# Designing an antibody against Ferredoxin-4

An isoleucine on a beta strand, flanked by backbone groups available for hydrogen bonding, marks this site on Ferredoxin-4 from Rhodobacter capsulatus. Nearby lie a helix, loops and another strand bearing an arginine.

Target sequence: MDKATLTFTDVSITVNVPTGTRIIEMSEKVGSGITYGCREGECGTCMTHILEGSENLSEPTALEMRVLEENLGGKDDRLACQCRVLGGAVKVRPA

Starting antibody Fv: VH: QVQLVQSGAEVKKPGASVKVSCKASGYIFTKGAIHWVRQAPGQGLEWMGYIVPGVDDANYHQNFKDRVTMTRDTSISTAYMELSRLRSDDTAVYYCARGTRGRRNDKYIDPWGQGTTVTVSS VL: DIVMSQSPSSLSASVGDRVTITCKSSQSIIYDKNGGNYLAWYQQKPGKSPKLLIYWGRKLASGVPDRFSGSGSGTDFTLTISSLQPEDFATYYCQQSRDGTTFGQGTKLEIK

Structure prediction before any mutation:
Amino acid sequence: MDKATLTFTDVSITVNVPTGTRIIEMSEKVGSGITYGCREGECGTCMTHILEGSENLSEPTALEMRVLEENLGGKDDRLACQCRVLGGAVKVRPA
Amino acid sequence: QVQLVQSGAEVKKPGASVKVSCKASGYIFTKGAIHWVRQAPGQGLEWMGYIVPGVDDANYHQNFKDRVTMTRDTSISTAYMELSRLRSDDTAVYYCARGTRGRRNDKYIDPWGQGTTVTVSS
Amino acid sequence: DIVMSQSPSSLSASVGDRVTITCKSSQSIIYDKNGGNYLAWYQQKPGKSPKLLIYWGRKLASGVPDRFSGSGSGTDFTLTISSLQPEDFATYYCQQSRDGTTFGQGTKLEIK
């Protein structure tokens, strides 16, 4: 079964998710504080700190990297609305 | 207001199974987790695991993982915990509890259900 | 499992006393550098389900009197009742939520 584990450390919940799942898709279901608020394509509100498993995530696009920089994101930050879990284990929390 | 209302007391024989229900109201059932915790007479609290109803996925403590099943029915906002192959030392009050929420304005871990007494005796 | 050790196992105190209960985790349960910890305190009265008092180590739950406070970080935590009231007779539990969930063994508080 093509599954990955995704842990939201702000709520201490781990779920098994299909590969390709966006982090934001699970955040609401687990009750995590990772949220979105984009109205016109602005994506800085879903900034997420990757604690473990960054190698198991989709590569950021140039657009995601630009939005992260504009919102003072660090090297371990991603946008939950753009970031997909591809396998293995990933741990995240709100940035 | 958030409420968790559990099913009534059960008396079981060793080797049987018990299924406890936990009906949630006052919040979106598919957001967050429901934990199960038991307390044997005169003893402390023992965590059994949680279910995430929005994903239908559960995480069990190692001590229970071969005997416990946590399920839910989202149409009636109800979580279930089933414990099989009961022994006398499974006699306890079983609680459900709403898990931690990480949203900025909603970071409480409450409430607990009223508890369900399960007695396992010959 | 992260082991949570409470001290004392029981104590007696008089109305108006300042009471402290300690909880030690076998490993750090820090959530973030801003002082958050995966630590909660519960009150349980006889015949009742537990009631949340403190979460994130020090945040007071809604409806809980301000005589209750939590302090500490990392591995060492304290619940304080600044002026003990008769209704505070209960058993108190700490709980970690960093890795699964573990409760302390409980501290029974008796009012003299």

Every structure and binding outcome here is computed, and none is measured. H: and L: mark the antibody's heavy and light chains, and unprefixed residues belong to the target. Numbering is sequential along each chain.

1. If H:Val52Trp + H:Gly54Gln + H:Asn59Ser + H:Arg101Gln were made, would binding suffer? Yes, predicted binding suffers badly. In the starting design, H:Val52 in CDR-H2 rests against Val15 and Val30, while the other three only graze the target. Tryptophan may be too bulky there, but the candidate cannot be placed reliably enough to tell.

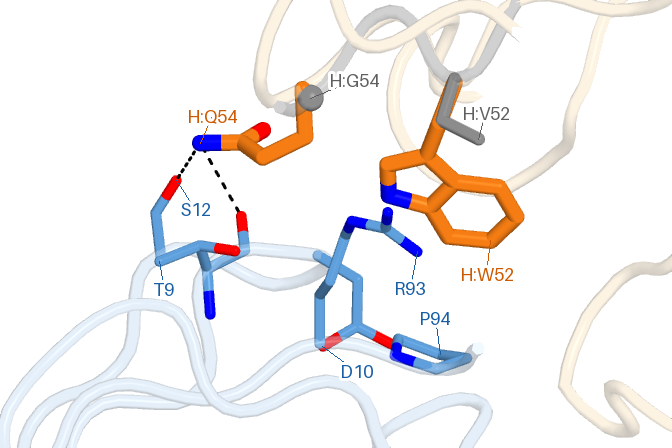
H:Val52Trp + H:Gly54Gln with Thr9, Asp10, Ser12, Arg93 and Pro94, the old binder overlaid on the new pose (old side chains gray, new orange, target blue). These views use one predicted model apiece and draw its polar contacts as dashes; only those that persist from model to model count as bonds in the text.

2. Does H:Tyr50Leu + H:Arg101Asn + L:Tyr38Gln + L:Arg98Ile make a better or a worse binder? A worse one, by prediction. Leucine at H:50 keeps the Ile13 contact but cannot reproduce tyrosine's hydrogen bond to the Thr14 backbone. Glutamine at L:38 keeps the bond to Thr9 but loses the packing. H:Asn101 gains a backbone bond with Gly33 as H:Gly102 loses one with Gly31, so the missing tyrosines may tip the balance.

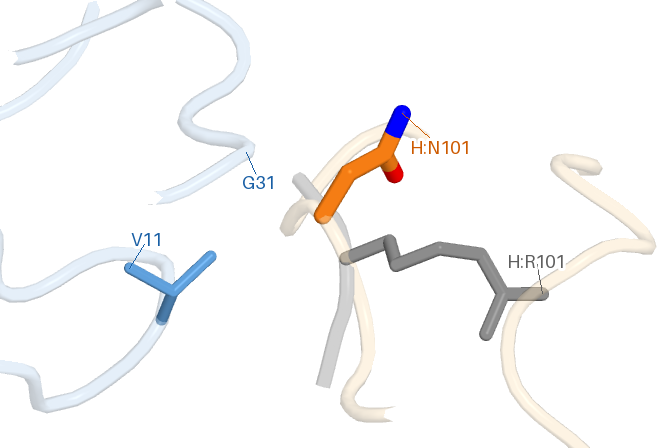
H:Arg101Asn with Val11 and Gly31.

3. What does H:Asp57Gln + H:Lys107Ala + L:Lys33Glu + L:Asn37Gln mean for binding? Predicted binding is enhanced, and this candidate becomes the current lead. In CDR-H2, glutamine keeps the hydrogen bond to the Asn16 backbone and trades the side-chain bond for packing against Val15 and Asn16. Reversing the charge at L:33 in CDR-L1 creates a salt bridge with Arg93. Either could help, whereas the other two positions make no lasting contact.

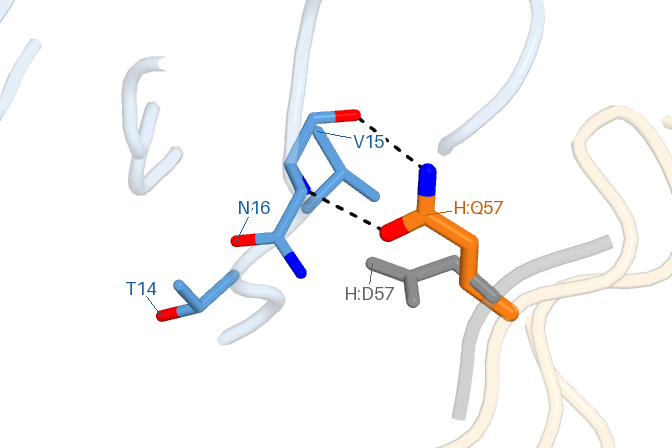
H:Asp57Gln with Thr14, Val15 and Asn16.

4. Does the H:Val55Gln + H:Gly102Gln candidate hold on as well as the current lead? No, it is expected to hold far less well, and its placement is uncertain. In the lead, H:Val55 lies against Met26 and Lys29, and H:Gly102 in CDR-H3 bonds backbone to backbone with Gly31. A polar group may suit that helix surface poorly, or the loop may need glycine's flexibility.

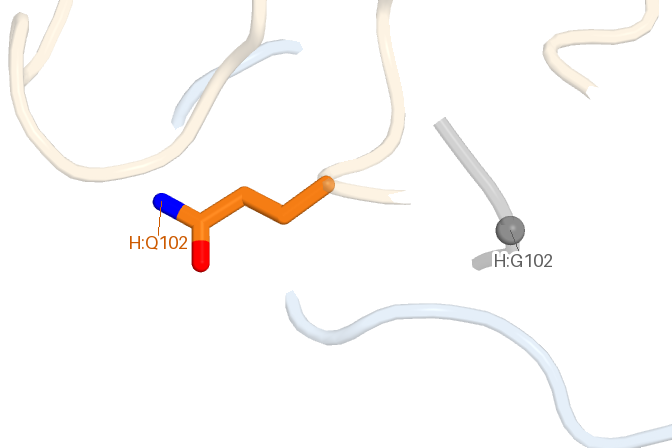
H:Gly102Gln, with the old binder overlaid on the new pose.

5. How does H:Gly54Ala + H:Gln57Glu + L:Tyr31Phe + L:Ser97Gly alter recognition of the target? Modelled recognition worsens sharply, leaving no dependable complex. In the lead, H:Gln57 meets Val15 and Asn16, L:Tyr31 lies against Asp10 and Arg93, and the L:Ser97 backbone bonds to Ser12. An added charge, a missing hydroxyl or a looser CDR-L3 could each be responsible.

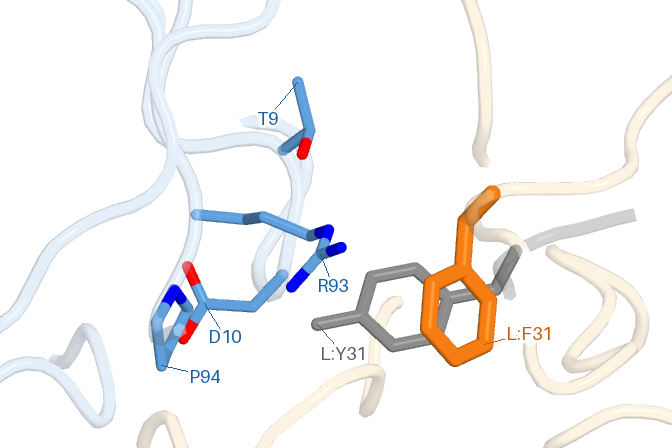
L:Tyr31Phe with Thr9, Asp10, Arg93 and Pro94.

6. Would binding suffer with H:Val52Ile + L:Tyr38Asn? Yes, it is predicted to weaken. Isoleucine adds Ile13 and Val15 to valine's contact with Val30. In CDR-L1, however, the short asparagine loses tyrosine's hydrogen bond and packing at Thr9, and L:Tyr31 leaves Asp10 and Arg93. The light-chain losses seem to outweigh the extra hydrophobic contact.

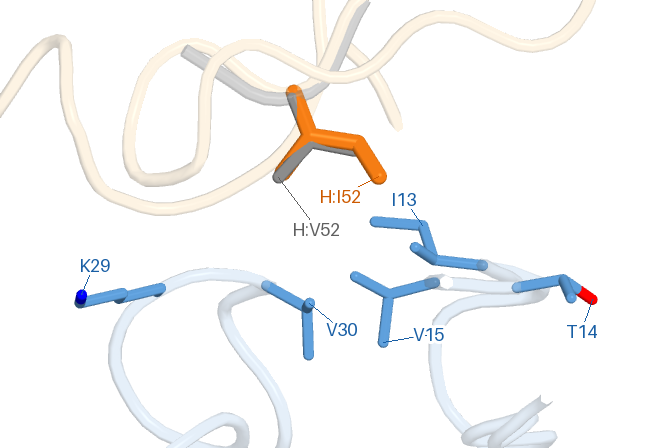
H:Val52Ile with Ile13, Thr14, Val15, Lys29 and Val30.

7. Is the binder better or worse with L:Tyr38Ala + L:Arg98Leu? Much worse, in the prediction. Alanine cannot reach Thr9, and leucine gives up arginine's faint contact with Ser12. L:Tyr31 again loses Asp10 and Arg93, which suggests that L:Tyr38 helps position it in this lead.

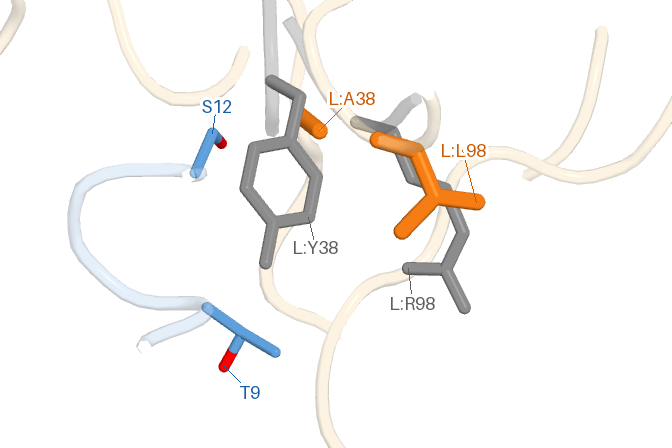
L:Tyr38Ala + L:Arg98Leu with Thr9 and Ser12.

8. What is the consequence of H:Gly32Thr + H:Val55Glu? Computed binding is greatly reduced, and no trustworthy arrangement emerges. In the lead, H:Gly32 in CDR-H1 shares a backbone hydrogen bond with Lys29, a close approach that a side chain might obstruct. Glutamate also puts a charge where valine offered Met26 a nonpolar surface.

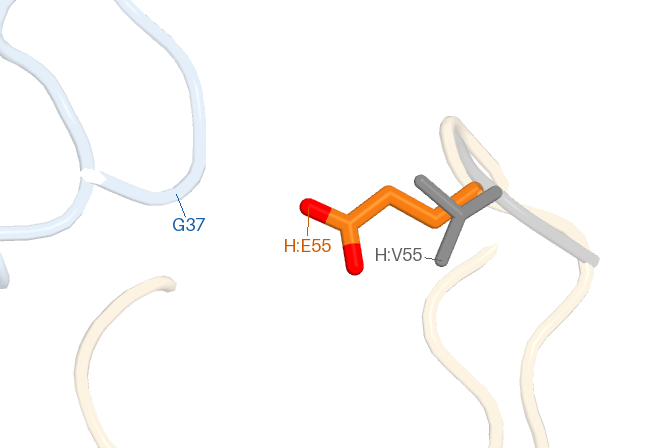
H:Val55Glu with Gly37, the old binder overlaid on the new pose.

9. Does the antibody hold on as well with H:Gly32Arg + H:Gln57Phe? No, its predicted hold is far weaker. Arginine may disrupt glycine's backbone bond with Lys29, and phenylalanine has no amide to offer the Asn16 backbone. Both explanations are tentative, since the candidate's position on the target is unresolved.

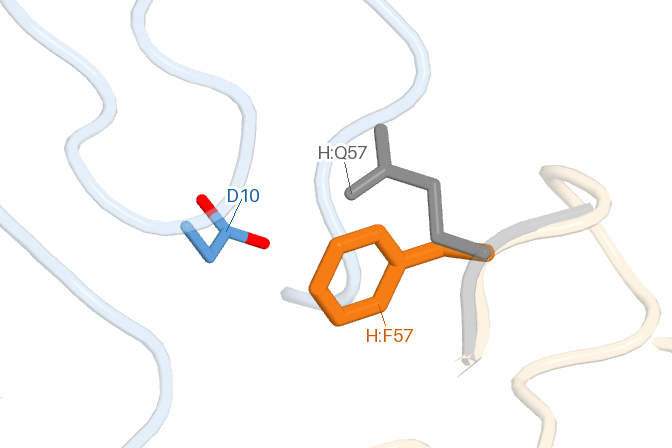
H:Gln57Phe with Asp10, the old binder overlaid on the new pose.

10. How does H:Gly54Ala + H:Gly99His change recognition? Predicted recognition improves, making this the current lead. Alanine settles against Lys29, which glycine only brushed. In CDR-H3, histidine turns a position with no stable contact into one that bonds to the Val11 backbone and leans on Ile13. Both plausibly fill unused space, outweighing losses such as the bond between H:Gly102 and Gly31.

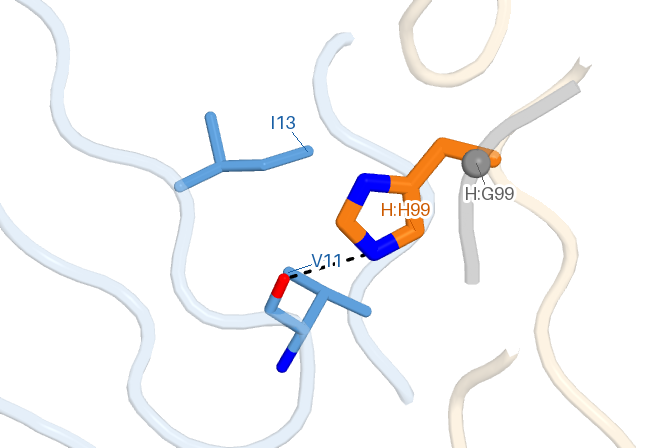
H:Gly99His with Val11 and Ile13.

11. If H:Lys31Asn + H:Ala33Trp + H:Val55Leu + L:Asp32Trp were made, would binding suffer? Yes, severely, according to the prediction. The larger residues find contacts: H:Trp33 with Val11 and Ile13, H:Leu55 with Val15 and the helix, and L:Trp32 with Leu51 and Arg93. But the antibody shifts, losing the bonds from H:Gly32 to Lys29 and H:His99 to Val11, along with H:31's contact with Glu28. The added bulk probably forces it out of alignment.

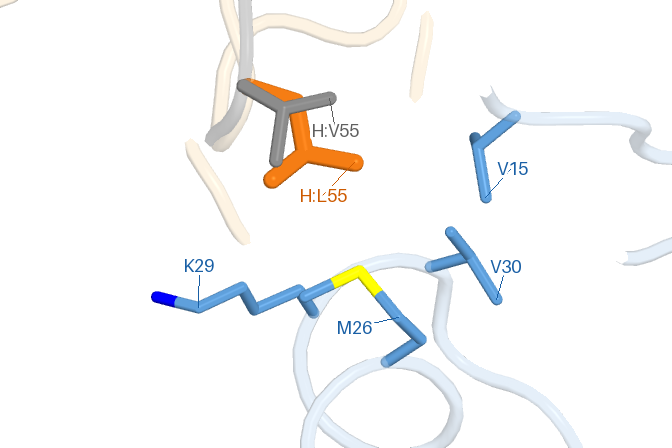
H:Val55Leu with Val15, Met26, Lys29 and Val30.

12. Does H:His99Asn + L:Ile29Leu give a better or a worse binder? A slightly better one, as modelled, and it becomes the current lead. Asparagine keeps the hydrogen bond to the Val11 backbone without histidine's Ile13 contact, suggesting that the bond matters more than the ring. L:29 has no lasting target contact either way, so the contacts do not explain the small gain.

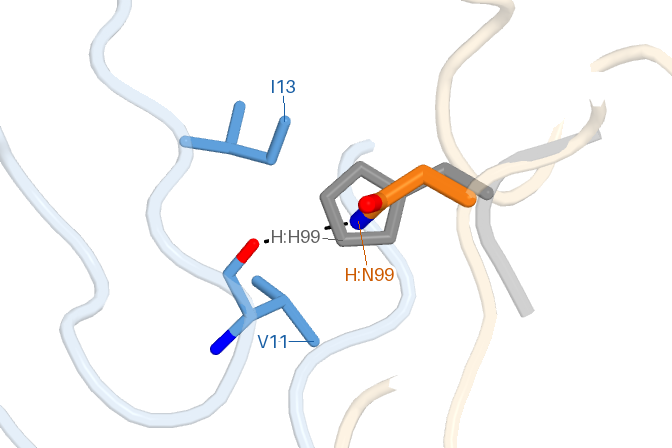
H:His99Asn with Val11 and Ile13.

13. What does H:Lys31Asp + H:Tyr50His + H:Ala107Arg + L:Glu33Asp do to binding? Predicted binding drops steeply. Histidine loses tyrosine's bond to Thr14 and most of its contact with Ile13. Arginine at H:107, where alanine touched Val11, reaches the Thr9 and Asp10 backbones, but H:Asn99 loses its bond to Val11. The other two positions were marginal contacts, so losses along Val11 to Thr14 are the likelier cause.

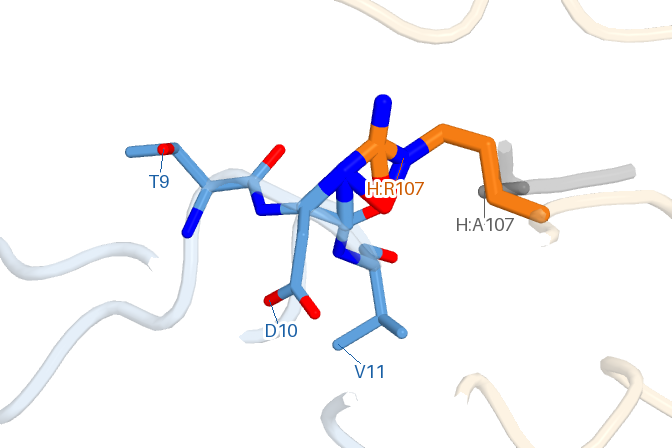
H:Ala107Arg with Thr9, Asp10 and Val11.

14. Does the H:Gln57Asp + L:Tyr38Ala candidate hold on as well as the current lead? No, it is expected to hold less well. Aspartate bonds to both the backbone and side chain of Asn16 but gives up Val15, while alanine removes the hydrogen bond to Thr9. Either loss could contribute, as could H:Arg101 letting go of Gly31 and Gly33.

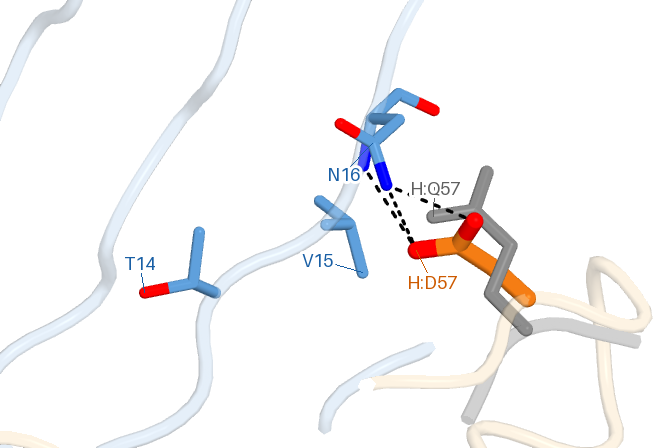
H:Gln57Asp with Thr14, Val15 and Asn16.

The best design is candidate 12, predicted to bind far better than the start, with a confidently modelled interface. It carries H:Gly54Ala + H:Asp57Gln + H:Gly99Asn + H:Lys107Ala + L:Ile29Leu + L:Lys33Glu + L:Asn37Gln.

Final sequence: VH: QVQLVQSGAEVKKPGASVKVSCKASGYIFTKGAIHWVRQAPGQGLEWMGYIVPAVDQANYHQNFKDRVTMTRDTSISTAYMELSRLRSDDTAVYYCARNTRGRRNDAYIDPWGQGTTVTVSS VL: DIVMSQSPSSLSASVGDRVTITCKSSQSLIYDENGGQYLAWYQQKPGKSPKLLIYWGRKLASGVPDRFSGSGSGTDFTLTISSLQPEDFATYYCQQSRDGTTFGQGTKLEIK

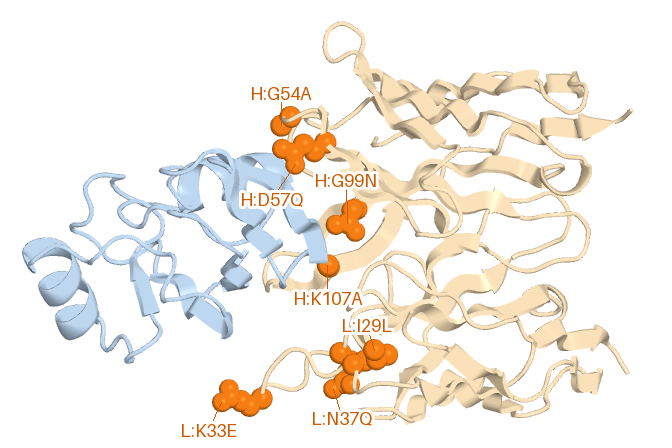
The final complex, with the target pale blue, the binder pale orange and side chains that differ from the start as orange spheres.

What does this target want? The predictions favor hydrogen bonds to its backbone from Thr9 to Asn16, supplied by tyrosines at L:38 and H:50, asparagine or histidine at H:99, and glutamine at H:57. Around these, they favor small nonpolar side chains: alanine at H:33, H:54 and H:107 and valine at H:52 and H:55, together covering Val11, Ile13, Val15, Met26 and Lys29. Glycine at H:32 suits the approach to the helix. Tyrosine at L:31 suits Arg93, as may glutamate at L:33, although its salt bridge does not persist.

The predictions disfavor replacing those tyrosines, adding bulk at H:32, H:33 or H:52, and putting polar side chains at H:55. Every mutation was tested alongside others, so these preferences remain inferences. Be especially wary of extra packing that costs an existing hydrogen bond to the target's backbone.